The target is bacterial translation initiation factor IF-1, a small protein that helps the ribosome begin protein synthesis. The site is a patch of beta strands and neighbouring loops, with a short helical stretch beside it.

Target sequence: MQDSDVPANGTTNNTGSSKDFLEAEGEIVELLPAATFRVRLQNGHEILGHLSGRMRMHRIRLLPGDKVKVQMTPYDLTKGRIIYRF

Starting nanobody (VHH): EVQLQASGGGLVQAGGSLRLSCAASGRITDNSTFAWFRQAPGKEREFVTAIVWIGDITSYTDSVKGRFTISRDNAKNTVYLEMNSLKPEDTAVYYCATLPRLPPPGFRQPEYWDYWGQGTQVTVSS

All structures and binding effects here are computed from models of the complex, and none is measured. Numbering is sequential along each chain, with no antibody scheme.

In the starting model, the binder's CDR2 lies along the strands, with I57 against target L22, L41 and M72. CDR3 covers target K19, D20, P74, Y75 and L77. Each mutant is built on the baseline, meaning the best design so far.

L102->F with F107->I, both in CDR3, sharply reduces predicted binding. In the baseline, L102 rests on target L77, and the F107 ring lies across target D20, L22 and P74. The mutant cannot be placed with confidence, so its contacts are unknown. A branched isoleucine may cover that patch poorly, or phenylalanine may fit badly at 102.

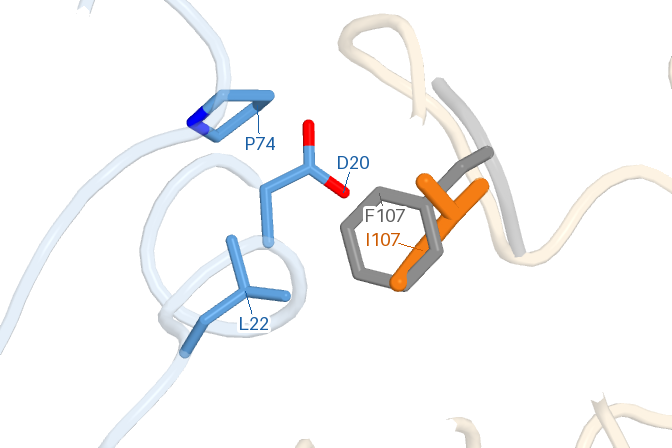
F107->I overlaid on the baseline pose, with the old side chain gray, the new one orange, and target D20, L22 and P74 blue. In every panel, a dashed line is a polar contact in that particular model; the text counts only contacts that most of the models share.

G55->Y and I57->H in CDR2 give much lower predicted affinity. G55 only grazes target A24, L41, Q42, N43 and H45, while I57 occupies the hydrophobic patch. No reliable pose emerges, but there are two plausible problems: tyrosine needs far more room than glycine, and histidine brings polar atoms to a greasy surface.

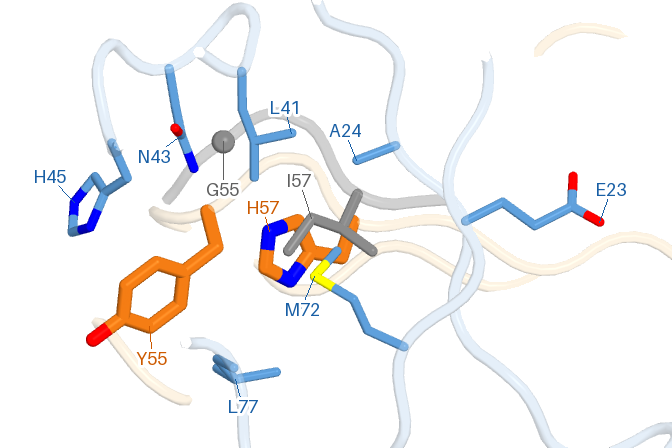
I57->H and G55->Y, with target A24, L41, N43, H45 and M72 among the residues shown.

With T58->Y in CDR2 and F107->Y in CDR3, predicted binding is improved. Position 58 keeps its backbone-to-backbone hydrogen bond with target E23, and the new ring adds packing against E23 and A24. Y107 stays on target D20 and L22 but leaves P74, and binder S59 loses its hydrogen bond to the target F21 backbone. The extra coverage of the strand looks like the source of the gain, though this pair alone cannot establish it. Both mutations enter the baseline.

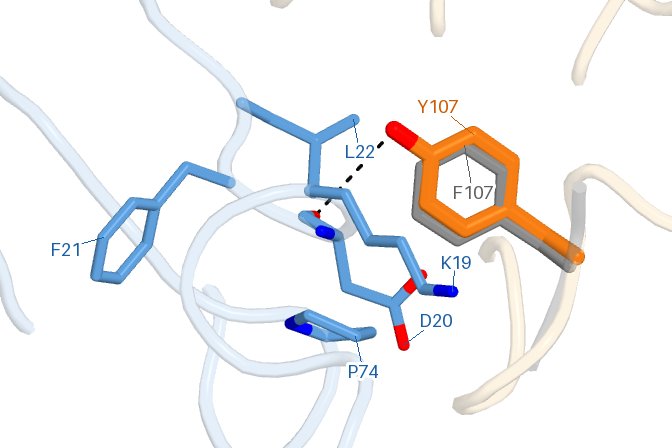
F107->Y beside target K19, D20, F21, L22 and P74.

Pairing G55->P in CDR2 with L102->V in CDR3 lowers predicted affinity. Proline presses against target L41, Q42 and H45, but it lacks an amide hydrogen, and the backbone hydrogen bond that G55 makes with target Q42 in this baseline disappears. V102 still reaches target L77. Nearby, binder I54 shifts from target H45 to N43, and binder I57 loses target A24. The new contacts apparently do not make up for the disturbed ones.

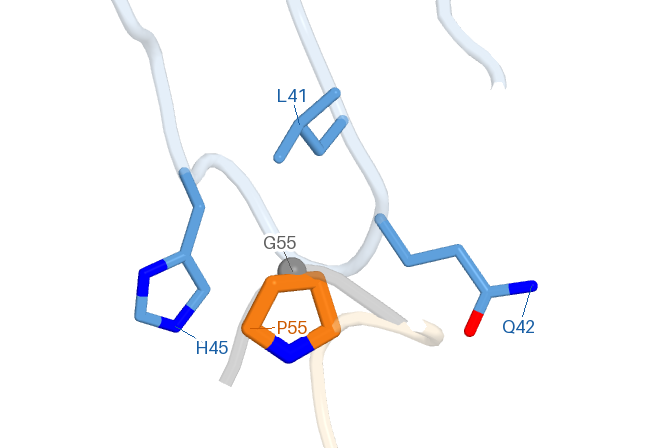
G55->P next to target L41, Q42 and H45.

The CDR3 mutations G106->W and Y107->I greatly reduce predicted binding. Beforehand, the G106 backbone hydrogen-bonds to target D20, and Y107 lies on target D20 and L22. The mutant's placement is too uncertain to read contacts from. Tryptophan may distort the loop, and isoleucine again removes the ring at 107.

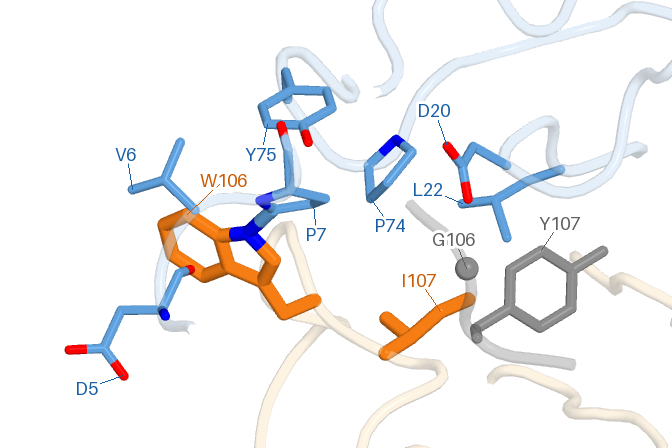
Y107->I and G106->W, with target residues including D20, L22, P74 and Y75.

For D30->V in CDR1 plus G106->N in CDR3, predicted affinity is lower. Position 30 has no stable contact with the target in either form. N106 gives up glycine's backbone hydrogen bond to target D20, and its neighbour P105 comes off target P74. This suggests that the loop relies on glycine's flexibility, although an indirect effect of V30 remains possible.

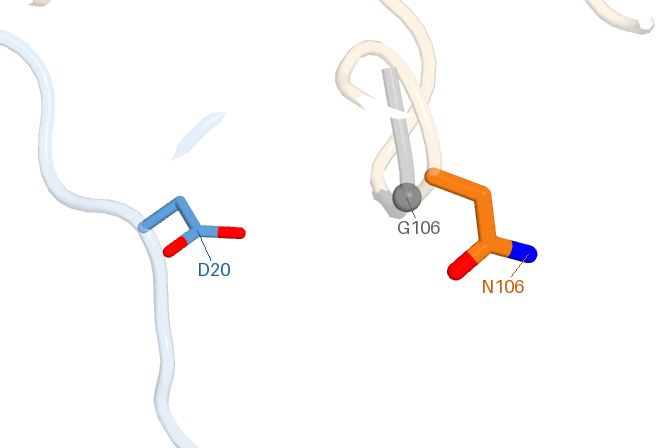
G106->N near target D20.

Combining W53->L in CDR2 with L99->M and P105->F in CDR3 improves predicted binding. W53 only skims target N43 in the baseline, whereas L53 makes a backbone hydrogen bond to it. F105 retains proline's contacts with target P74 and Y75 and extends to D20, as a larger ring can. Position 99 makes no lasting contact either way. Binder I57 also gains target L77, which binder P103 releases, and binder Y107 regains target P74. The gain cannot be assigned to one mutation, and all three are carried forward.

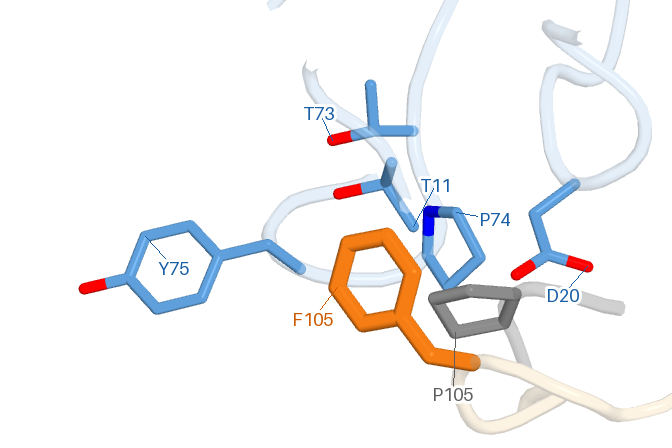
P105->F among target T11, D20, T73, P74 and Y75.

After D56->N and Y58->D in CDR2, predicted affinity is far lower. N56 keeps its contact with target Q42 and even adds hydrogen bonds to Q42 and N43. D58 preserves the backbone bond with target E23, but loses tyrosine's packing on E23 and A24 and the hydrogen bond it now makes to target E25. Putting a carboxylate near two glutamates probably adds repulsion to that loss.

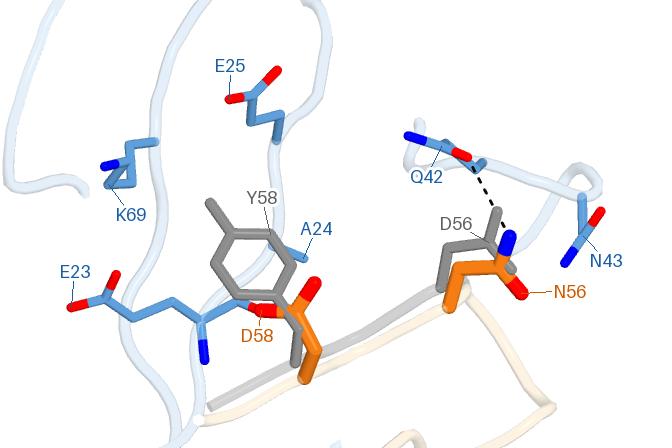
Y58->D and D56->N with target E23, A24, E25, Q42, N43 and K69.

G55->L in CDR2, together with Y107->F in CDR3, strongly reduces predicted binding. F107 touches the same target residues as tyrosine: D20, L22 and P74. L55 gains packing on target H45 and L77 and a backbone hydrogen bond to N43, but its neighbours pay for it. Binder L53, I54 and D56 lose their contacts with target N43, H45 and Q42, respectively. A side chain at 55 seems to push the rest of the loop out of position.

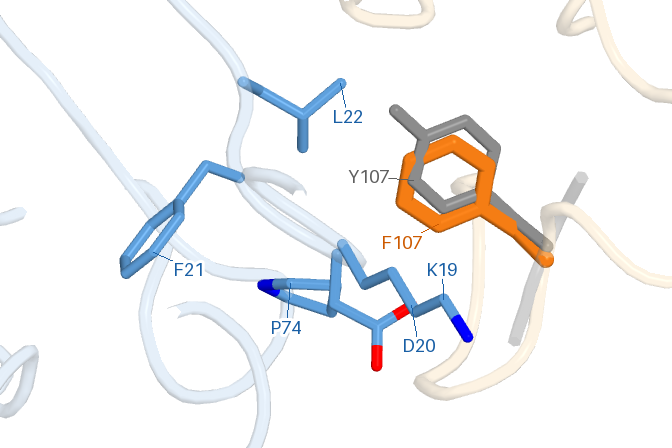
Y107->F against target K19, D20, F21, L22 and P74.

The CDR2 mutant carrying D56->G and Y58->T has lower predicted affinity. Glycine leaves only a faint contact where aspartate leaned on target Q42. Threonine holds the backbone bond with target E23, but supplies neither the ring's packing nor its bond to target E25. Both mutations strip side-chain contact, so either could contribute.

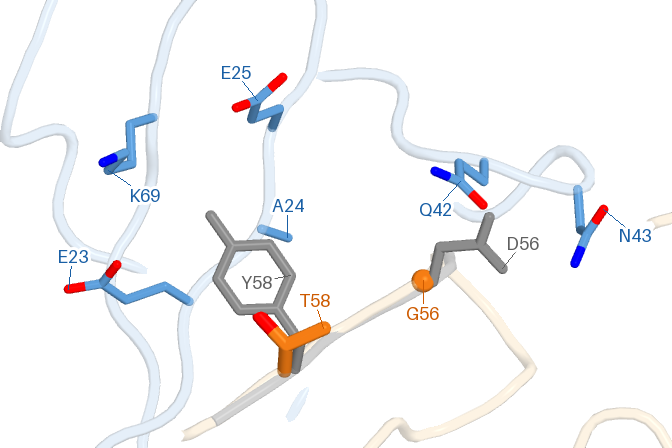
Y58->T and D56->G alongside target E23, A24, E25, Q42, N43 and K69.

With P104->E, F105->I and Y107->R in CDR3, predicted binding is severely reduced. P104 has only a marginal contact with target P74, but the two rings together cover target D20, L22, P74 and Y75. There is no trustworthy pose for the mutant. Removing both rings and a loop-stiffening proline while adding two charges may simply be too much for this loop.

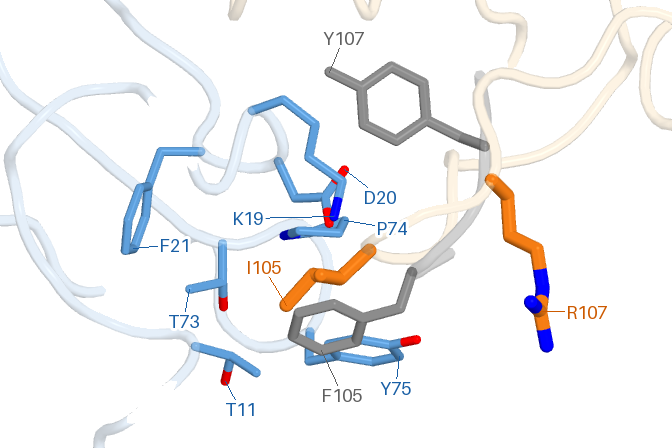
F105->I and Y107->R, with target residues including K19, D20, F21, P74 and Y75.

Returning three positions to their starting residues, Y58->T, F105->P and Y107->F, lowers predicted affinity. T58 is left with just its backbone bond to target E23. P105 keeps target P74 and Y75 but no longer reaches D20, while F107 retains tyrosine's packing partners. The largest loss of contact is at 58.

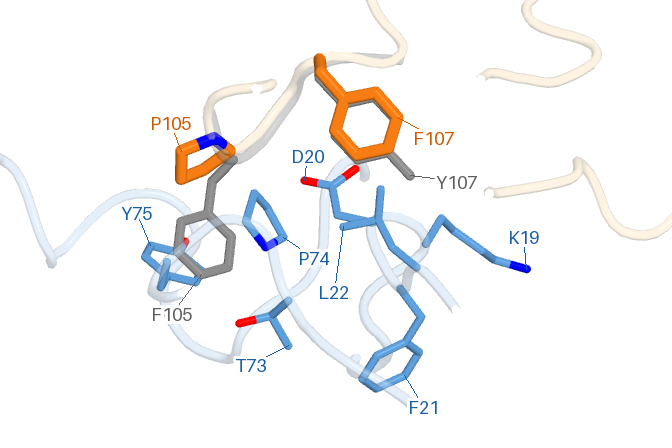
F105->P and Y107->F near target D20, L22, P74 and Y75.

Making only F105->P and Y107->F leaves predicted binding essentially unchanged, and the baseline keeps F105 and Y107. P105 again loses target D20, and F107 sits on target D20 and L22 without P74. This mutant differs from the preceding one only at 58, so the comparison isolates a benefit of tyrosine over threonine there. It also cautions against crediting F105 or Y107 with the earlier gains.

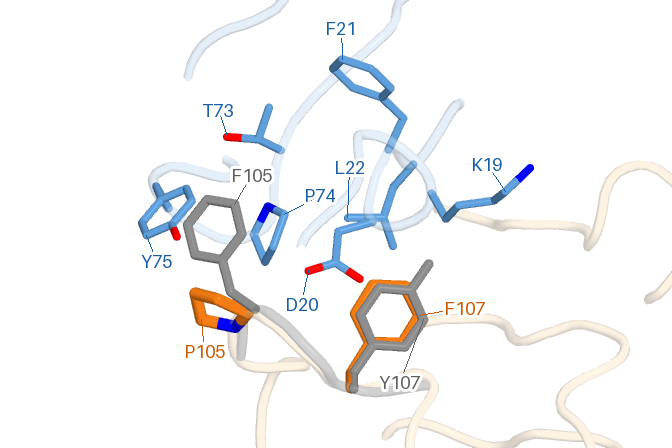
F105->P and Y107->F, with target K19 through L22 and T73 through Y75.

The CDR2 combination G55->P, D56->N and Y58->R gives much lower predicted affinity. In the baseline, these positions lie along target E23 to E25 and L41 to N43, but the mutant has no dependable pose. Arginine might look suited to the glutamates, yet it replaces a useful ring and arrives with a proline that probably constrains the loop. Its own effect cannot be separated out.

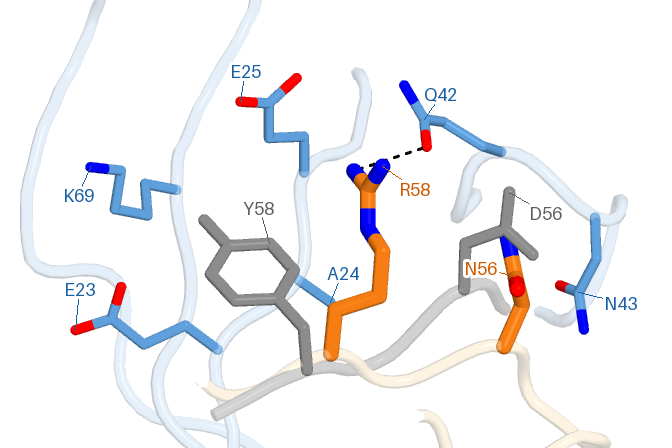
Y58->R and D56->N shown with target E23, A24, E25, Q42, N43 and K69.

S59->N in CDR2 and L102->H in CDR3 give higher predicted affinity. Position 59 trades packing on target L22 for a hydrogen bond to the target K19 backbone, plausibly because the amide reaches farther than serine's hydroxyl. H102 rests on target L77, as leucine does. Elsewhere, binder F105 gains target T15 and F21, and binder Y107 hydrogen-bonds to the target D20 backbone. The pair appears to tighten the fit around this stretch of the target, and both join the baseline.

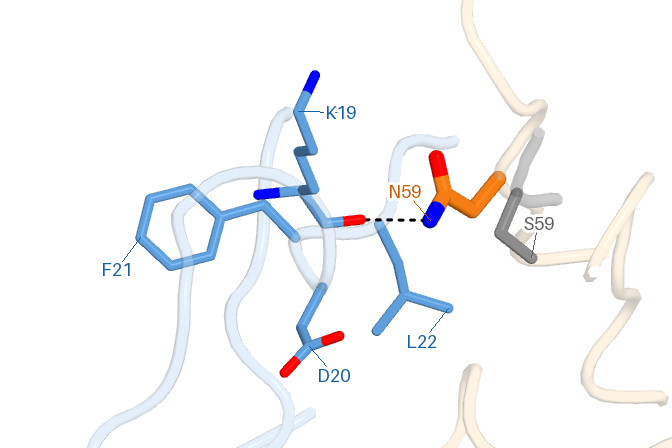
S59->N beside target K19, D20, F21 and L22.

When Y58->T in CDR2 is combined with F105->P and Q109->S in CDR3, predicted binding is reduced. T58 again retains only the backbone bond with target E23. F105 now spans target T15, G16, D20, F21, P74 and Y75, of which proline keeps just P74 and Y75. Neither residue at 109 engages the target steadily, so the two lost rings are the likelier cause.

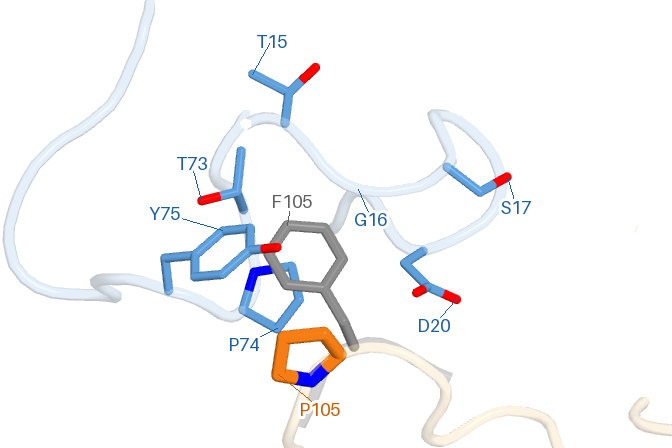
F105->P with target T15, G16, S17, D20, T73, P74 and Y75.

Y58->L in CDR2 plus G106->A in CDR3 makes predicted affinity far lower. Both backbone hydrogen bonds survive, to target E23 and D20 respectively. However, leucine reproduces none of tyrosine's side-chain contacts, so hydrophobic bulk alone seems insufficient at 58. Binder P103 also loses target L22, and binder F105 loses target G16 and D20, hinting that even a methyl group at 106 shifts CDR3.

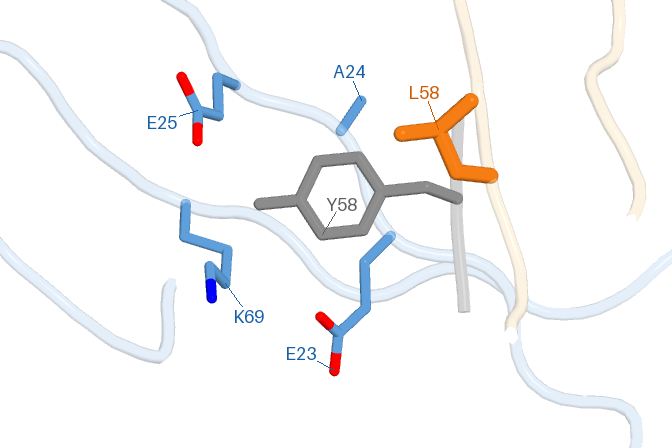
Y58->L next to target E23, A24, E25 and K69.

The best design overall carries W53->L, T58->Y, S59->N, L99->M, L102->H, P105->F and F107->Y. Its predicted binding is greatly improved over the start, and its interface is modelled with confidence.

Final sequence: EVQLQASGGGLVQAGGSLRLSCAASGRITDNSTFAWFRQAPGKEREFVTAIVLIGDIYNYTDSVKGRFTISRDNAKNTVYLEMNSLKPEDTAVYYCATMPRHPPFGYRQPEYWDYWGQGTQVTVSS

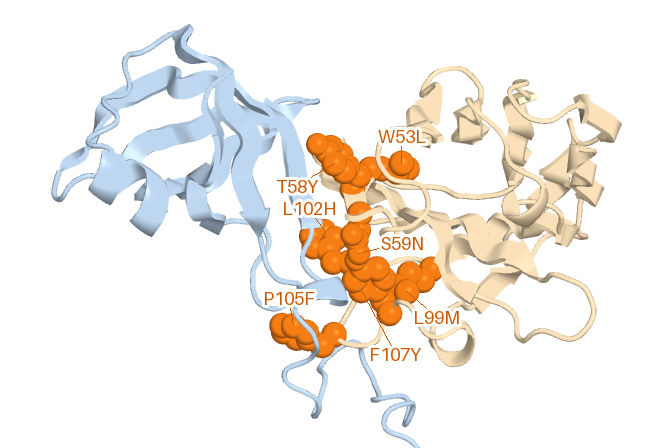
The whole final complex, with the target pale blue, the binder pale orange, and side chains that differ from the start as orange spheres.

For this target, the predictions favor a CDR2 that pairs its backbone with target E23 and covers the surrounding strands. That means a hydrophobic residue such as isoleucine at binder position 57, against target L22, A24, L41, M72 and L77. It also means tyrosine at 58, the best-supported single choice, whose ring lies on target E23 and A24 while its hydroxyl can reach E25. Asparagine at 59 and histidine at 102 are favored as a pair, and leucine at 53 and methionine at 99 only as part of a group.

In CDR3, the predictions favor an aromatic ring at 107, either tyrosine or phenylalanine, over target D20 and L22. Position 105 should cover target P74 and Y75, where phenylalanine reaches farther but proline can serve. In the final model, binder R108 and framework D62 add salt bridges to target D20 and K19, respectively, though no mutant tests them.

The predictions also favor keeping the glycines at binder positions 55 and 106: every mutant replacing either has lower predicted affinity, albeit always alongside other mutations. With the same caveat, they argue against histidine at 57, a non-aromatic residue at 107, and a negative charge at 58 beside the target's glutamates.